# A nanobody against the helical face of a bacterial ribosomal protein

The target is a bacterial protein annotated as ribosomal. Its binding site is largely helical and mixes aromatic and aliphatic side chains with charged ones. All structures and effects described here are computational predictions, assessed at the interface, and none is measured.

Target sequence: MKKGSGCSWQGTGKKGTEDSFQGAEKRQDANSYLTFEDLEVWKRASRLSANIYKELASLKDFGFKDQITRSGLSIPSNIAEGIERESNKECINFLQYAKGSCGELRTQIYIGLDIGYISDEIGKQWIKETRELSAMLVGLMRSKRNNGSKKAGKKGAGGSFQGTS

Starting nanobody: QVQLVESGGGLVQPGGSLRLSCAASGFTSSLSIMGWYRQAPGKQRELVARFVSPSRQIYADSVKGRFTISGDNAKNTVYLQMNSLKPEDTAVYYCNAFVFDVEDISASGFYWGQGTQVTVSS

In silico complex, binder last:
Amino acid sequence: MKKGSGCSWQGTGKKGTEDSFQGAEKRQDANSYLTFEDLEVWKRASRLSANIYKELASLKDFGFKDQITRSGLSIPSNIAEGIERESNKECINFLQYAKGSCGELRTQIYIGLDIGYISDEIGKQWIKETRELSAMLVGLMRSKRNNGSKKAGKKGAGGSFQGTS
Amino acid sequence: QVQLVESGGGLVQPGGSLRLSCAASGFTSSLSIMGWYRQAPGKQRELVARFVSPSRQIYADSVKGRFTISGDNAKNTVYLQMNSLKPEDTAVYYCNAFVFDVEDISASGFYWGQGTQVTVSS
């Protein structure tokens, strides 16, 4: 049933809503907490990967198709791995890998444009998406670094967001 | 139905070599990223190497220069060549795949093999 190591967890989202992110409110997270599936950056990276695969499905250059789809898939897979890590340092390392995959994918999209495998309109959309994903990853990594600093300001900030451990 | 079958573990002296293999089957799509992780007793499972593509591999710092990951797309197989083994490399080694389902993104996820023991005796 579950995929492999049994990490599956169903957020308690109100009835089937695929609501992505609830604004960081204190919810039981492993089961009622946010998981990588709730992150906008993961959702967009996953959608981009699916779109690339579907758009190039009829491409006969299997080598190019294999390379570009693997680069695309590497983005959401590294995000998921990072979010599953316990330490912020390890999480940031995997997010850096995901950002590197954004650059690799963007390069392959430029090549696909030059050799006519990718139409100008679609290529423009995908290039923009890789840049936005990269920016979102930079922001997420910055947030992970700053949260470590914020723990020191314990004075109990009124406990709005996880003032509690 | 996704199945990951590892082979190649065993007992080896420090400085020796081993080659691990992992064959994947049961994917309805060719969209997967495969790699190797390890877990020593009392420690958290850690990434060893990930095969993204022939032009891109990721390695843990502790194994760079000693381990090489490679893939054979025709056989849905990845290999881990482990050279210059140290007692610190003793662990259960797990094959892993992140499998992406383009028709149902929510069905995407990580799959794990059962693990193969690598023991480097001192």
């Amino acid at each position: 049933m579950k995929k492999g190591s049994g990490c599956s967890w169903q957020g308690t989202g109100k009835k089937g809503t695929e609501d992505s992110f609830q604004g960081a409110e204190k919810r039981q997270d492993a089961n009622s907490y946010l998981t990588f599936e709730d992150l906008e950056v993961w959702k967009r990276a996953s959608r981009l990967s699916a779109n690339i695969y579907k758009e190039l499905a009829s491409l006969k250059d299997f080598g190019f198709k294999d390379q570009i789809t693997r680069s695309g898939l590497s983005i959401p897979s590294n995000i998921a791995e990072g979010i599953e890590r316990e330490s912020n340092k390890e999480c940031i390392n995997f997010l850096q890998y995901a950002k590197g995959s954004c650059g690799e994918l963007r390069t392959q999209i430029y090549i696909g444009l030059d050799i006519g495998y990718i139409s100008d309109e679609i290529g423009k959309q995908w290039i923009k998406e890789t840049r936005e994903l990269s920016a979102m990853l930079v922001g997420l990594m910055r947030s992970k670094r700053n949260n470590g600093s914020k723990k020191a300001g314990k004075k109990g900030a009124g406990g709005s967001f996880q003032g509690t451990s | 139905q996704v199945q990951l079958v590892e082979s190649g573990g065993g007992l080896v002296q420090p400085g020796g070599s081993l080659r691990l293999s992992c064959a994947a089957s049961g994917f309805t799509s060719s969209l997967s990223i495969m790699g190797w992780y390890r877990q020593a007793p009392g420690k958290q499972r850690e990434l060893v190497a990930r095969f993204v593509s022939p032009s891109r591999q990721i390695y843990a710092d502790s194994v760079k220069g000693r381990f090489t990951i490679s893939g054979d797309n025709a056989k849905n197989t990845v290999y881990l060549q482990m050279n210059s083994l140290k007692p610190e490399d003793t662990a259960v080694y797990y094959c892993n795949a992140f499998v992406f389902d383009v028709e149902d993104i929510s069905a995407s996820g990580f799959y794990w093999g059962q693990g193969t023991q690598v023991t480097v005796s001192s």

Residues are numbered sequentially along each chain, not by an antibody scheme. Mutations are always in the binder, and each mutant is built on the best design so far.

## The CDR loops along the helices

The first mutant is S32G+F98L. In CDR1, the backbone of S32 hydrogen-bonds to target R70, while F98 in CDR3 rests on target L73 and S77. Against the starting design, predicted binding is far weaker, and no reliable pose emerges. A more flexible loop or the loss of the ring could be responsible.

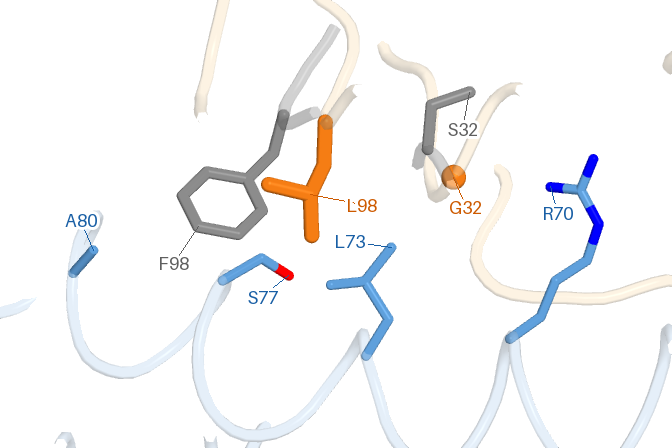
S32G+F98L overlaid on the starting pose near target R70, L73 and S77, with old side chains gray, new ones orange and target residues blue. The close-ups each come from a single predicted structure, whose polar contacts are dashed; only those that persist from model to model count as bonds in the text.

S30P+A107I alters S30, which grazes target Y53 and R70, and A107, which has no stable partner. In silico, this looks like a downgrade. The pose is too uncertain to explain it, although proline may constrain CDR1 unfavorably.

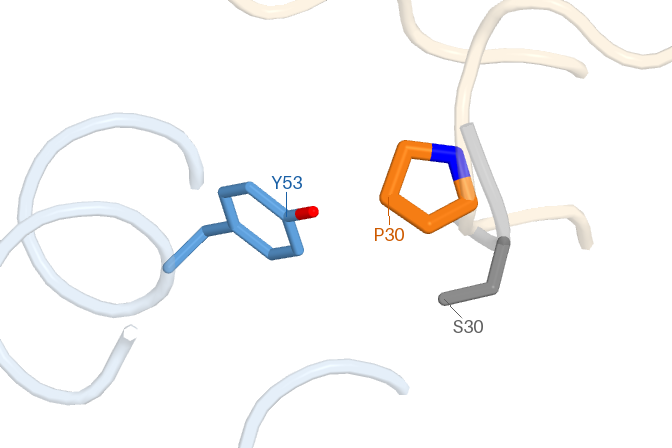
S30P overlaid on the starting pose beside target Y53.

In R56N+Y111D, R56 of CDR2 packs against target E104 and forms a salt bridge with it, whereas Y111 makes no lasting contact. According to the prediction, this mutant binds better than the starting design, and both mutations are kept. N56 hydrogen-bonds to E104, D111 stays free, and the pose shifts, with binder N73 losing its bond to target D66. The salt bridge appears dispensable, but neither mutation can be credited alone.

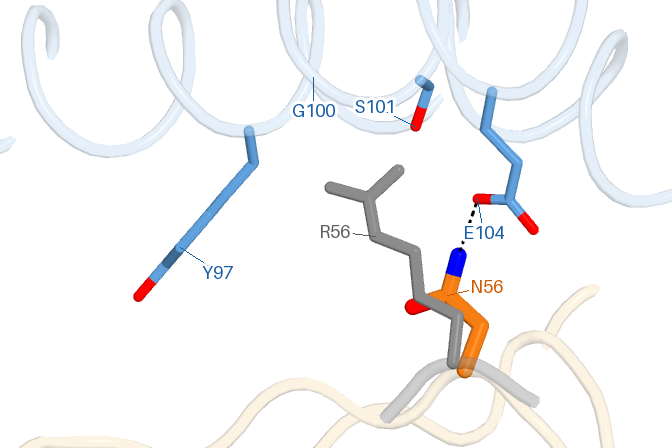
R56N with target Y97, S101 and E104.

S30I+F100Y changes S30, now without a steady contact, and F100 of CDR3, which lies on target S46, S49, A50 and L73. The model suggests that the binder plausibly binds worse. I30 finds no partner, and Y100 hydrogen-bonds to the S46 backbone but leaves S49. Binder V52 also loses its backbone bond to target R70, while binder N73 regains D66. The hydroxyl may disturb a snug fit, though I30 could equally be at fault.

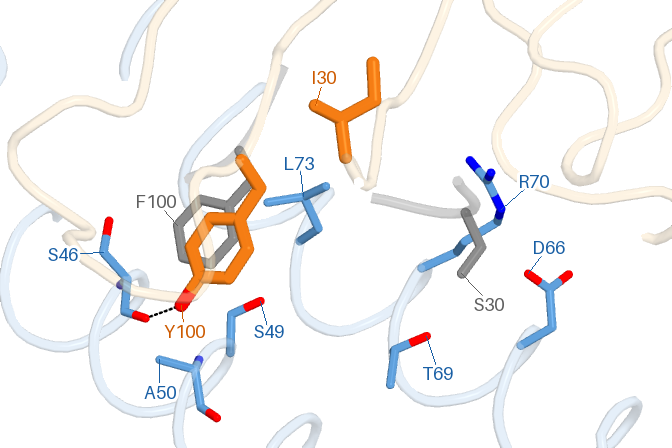
S30I+F100Y with target S46, S49, A50, R70 and L73.

## CDR3 and CDR1 across the site

F110I replaces a CDR3 ring that contacts target F36, A80 and E81. This mutant is expected to bind far more tightly and becomes the best design so far. I110 keeps A80 and E81 but releases F36, and binder N73 loses its bond to target R70. Meanwhile, binder N96 gains a hydrogen bond to target E81, and binder Y37 and F98 reach target F94 and W42, respectively. The smaller side chain probably lets its neighbors settle closer.

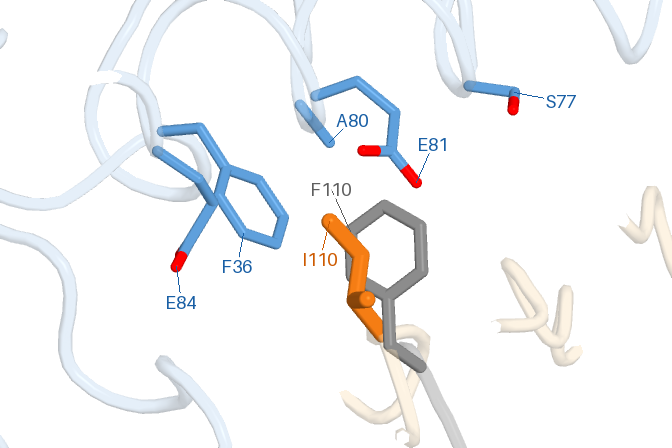
F110I with target F36, A80 and E81.

I58F+I105L alters I58 of CDR2, which lies against target Y97, and I105 of CDR3, against target K43 and S46. Compared with the best design so far, computed binding is far weaker. F58 retains Y97, but L105 only brushes target W42, S46 and A50. The pose shifts and, despite some gains elsewhere, binder V102 and E103 lose their packing and salt bridge with target K54. Either mutation might have displaced CDR3.

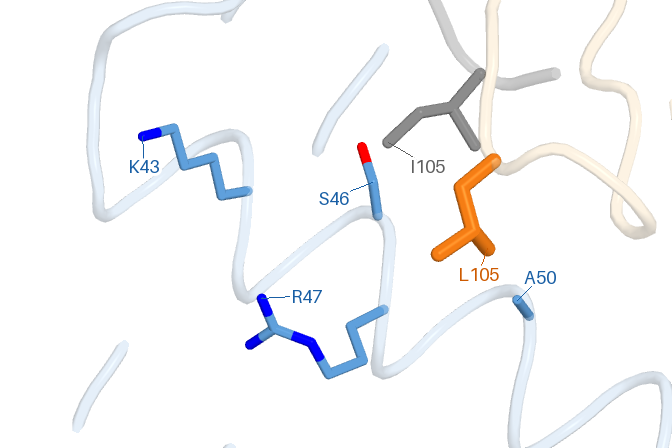
I105L with target K43, S46 and A50.

S30G removes the side chain of a residue whose backbone now hydrogen-bonds to target R70. The calculation shows essentially no difference, and serine stays. Glycine preserves the bond, as suits a main-chain contact.

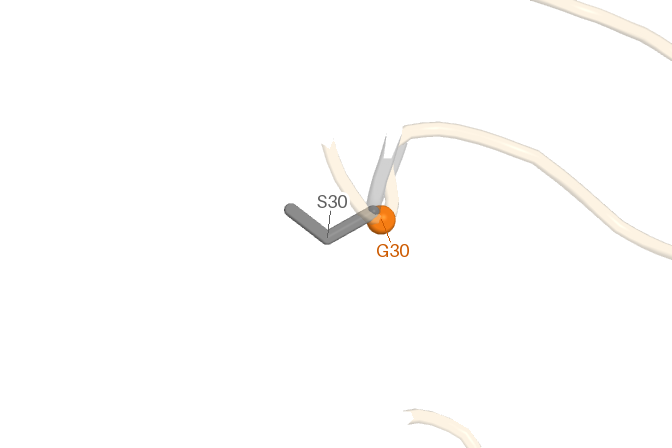
S30G, with no target residue close enough to be drawn.

I33L swaps isomers at a CDR1 position packed against target L73, S74 and S77. The prediction has this mutant binding far worse. L33 loses S77, while binder F98 and I105 lose target W42 and K43, respectively. Hydrophobicity hardly changes, so the fit probably depends on isoleucine's branching close to the backbone.

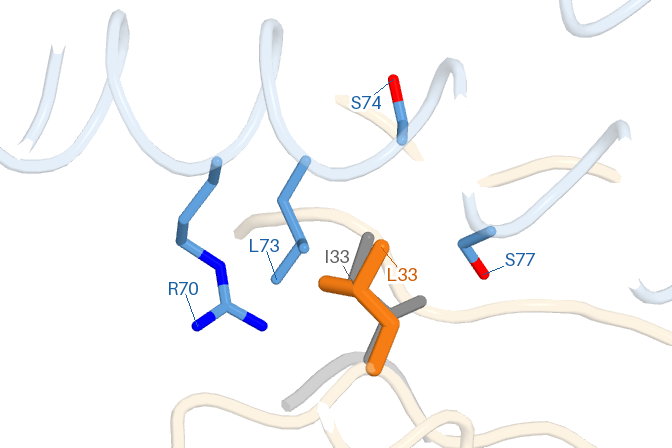
I33L with target L73, S74 and S77.

S29F puts a ring at a CDR1 position with no regular target contact. With it, the modelled binder plausibly binds better, and the mutation is carried forward. F29 only skims target R70, but the backbone of binder S30 now hydrogen-bonds to target Y53, and binder F100 packs on that tyrosine too. The benefit seems indirect, perhaps through a reshaped CDR1.

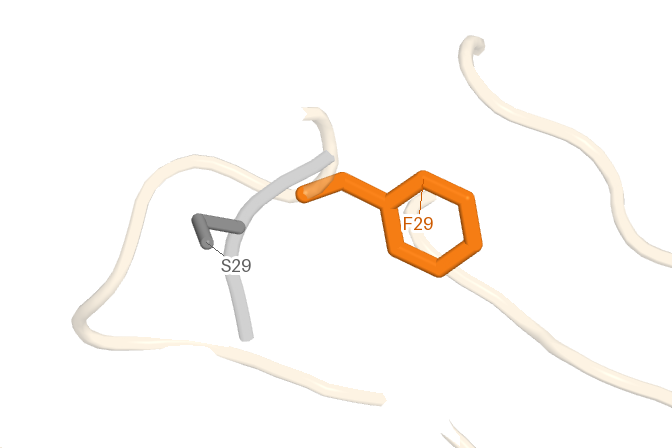
S29F, with no target residue within drawing distance.

## The surfaces around target E81 and Y53

I110F restores the ring where isoleucine sits on target A80 and E81. This mutant is expected to bind less tightly than the best design so far. F110 recovers target F36, and hydrogen bonds to target R70 and R85 return elsewhere. However, binder N96 loses its bond to E81, binder R50 stops packing there, and binder F98 leaves target W42. This supports the inference that the ring hinders its neighbors.

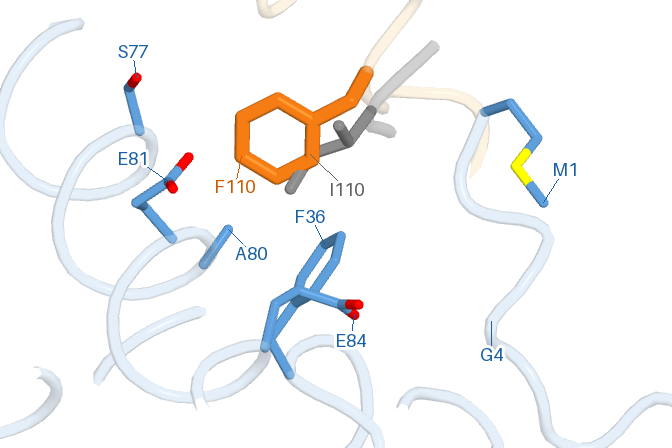
I110F with target F36, A80 and E81.

R50S+V99L changes V99, which has no stable contact, and R50 of CDR2, which forms a salt bridge with target E81, hydrogen-bonds to target S77 and packs on E81 and target F94. Predicted binding is far weaker, with no trustworthy pose. Serine lacks arginine's reach and charge, a likely cause, although V99L may contribute.

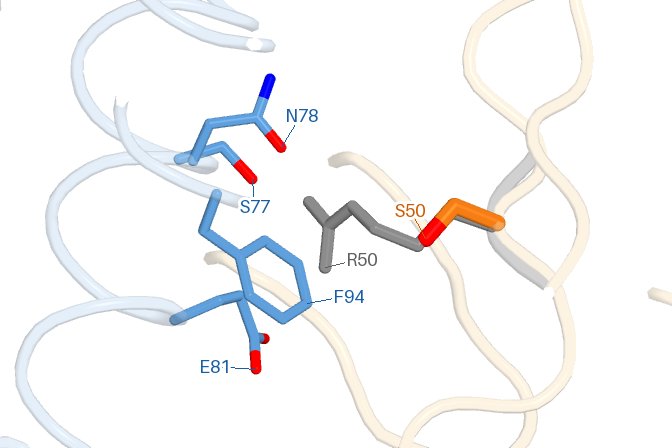
R50S overlaid on the earlier pose with target S77, E81 and F94.

L31R introduces a charge where leucine leans on target Y53. In silico, the exchange looks neutral, and it is not retained. The pose shifts, but R31 still packs on Y53, presumably through its aliphatic stem.

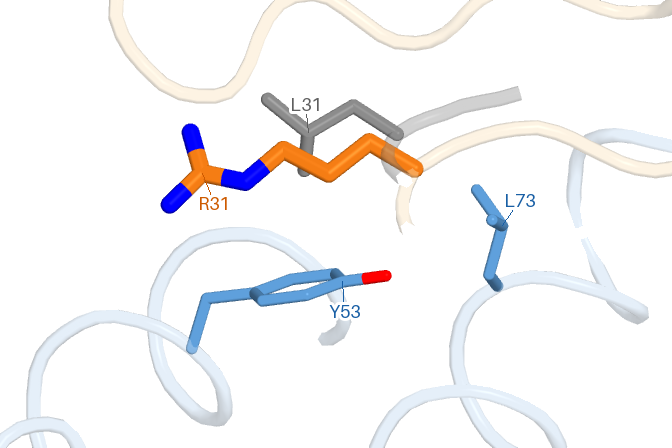
L31R with target Y53 and L73.

L31W+V99Q changes that same leucine on target Y53, together with the noncontacting V99. According to the prediction, this mutant binds worse. W31 still lies on Y53 and Q99 remains unengaged, so the contacts do not explain the decline.

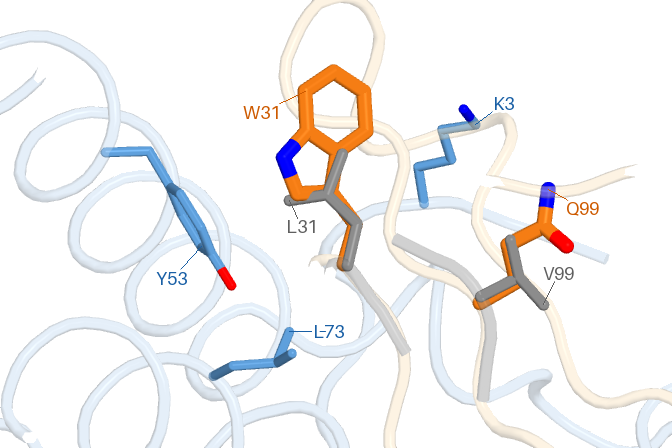
L31W+V99Q with target Y53 and L73.

## CDR3 from target F36 to A50

G109S adds a side chain where glycine just brushes target F36. The modelled binder plausibly binds about as well, and glycine stays. S109 has no steady partner, while binder I110 gains F36 and binder Y37 stops packing on target E81, changes that may offset each other.

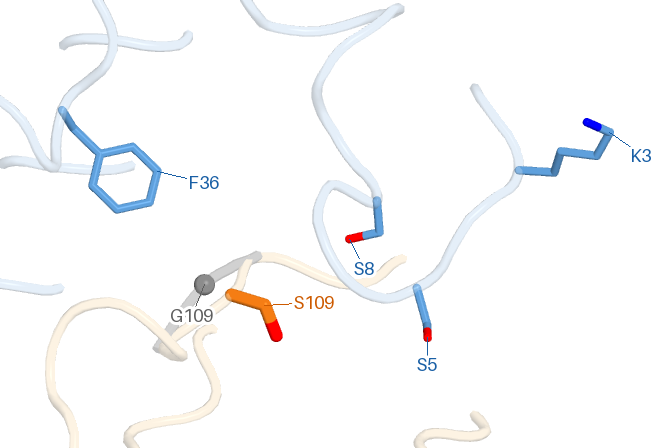
G109S near target F36.

S106N lengthens a polar residue with no consistent target contact. This mutant is expected to bind about as tightly as the best design so far, and is set aside. N106 only grazes target E37 and W42, probably too lightly to matter.

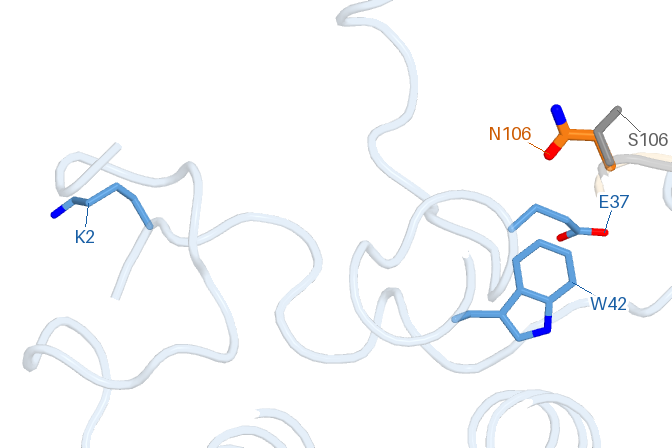
S106N with target E37 and W42.

F100I removes the ring lying across target S46, S49, A50, Y53 and L73. Computed binding is equivalent, and phenylalanine stays. I100 keeps these contacts except Y53, while binder V102 gains a backbone bond to target K54 and binder I105 reaches target R47. A nonpolar side chain seems sufficient here, even without a ring.

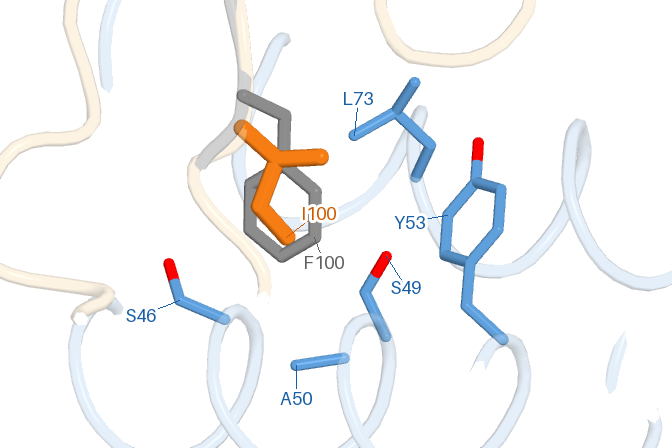
F100I with target S46, S49, A50, Y53 and L73.

## What the predictions favor

The best design overall is S29F+R56N+F110I+Y111D. It has a confidently modelled interface and is predicted to bind far better than the starting nanobody.

Final nanobody: QVQLVESGGGLVQPGGSLRLSCAASGFTFSLSIMGWYRQAPGKQRELVARFVSPSNQIYADSVKGRFTISGDNAKNTVYLQMNSLKPEDTAVYYCNAFVFDVEDISASGIDWGQGTQVTVSS

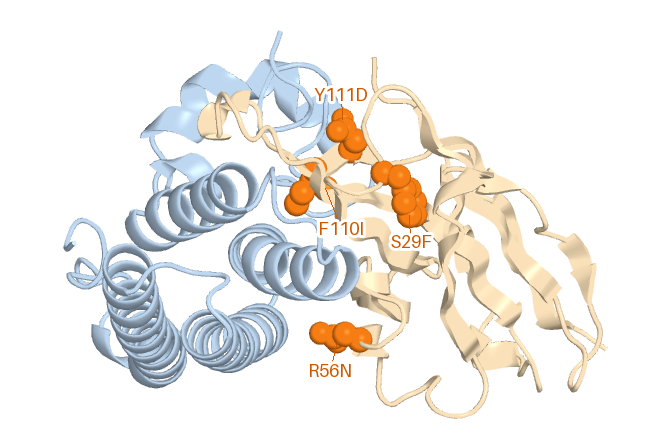
The final complex, with the target pale blue, the binder pale orange and side chains that differ from the start as orange spheres.

The predictions favor closely fitted nonpolar side chains along the target helices: binder I33 on target L73, S74 and S77, F98 between target W42 and A80, phenylalanine or isoleucine at 100 by target A50, and isoleucine at 110 on target A80 and E81. Around that glutamate they favor polar partners, with binder R50 supplying the opposite charge and Y37 and N96 hydrogen bonds. Binder V102 and E103 engage target K54. Binder F29 appears to help engage target Y53 indirectly, while position 31 accepts leucine or arginine and positions 106 and 109 tolerate small polar changes.

The clearest things to avoid are leucine at binder position 33 and phenylalanine at 110. Replacing binder S32, R50, I58, F98 or I105 also warrants caution, although the large predicted losses there come from paired mutations whose effects cannot be separated.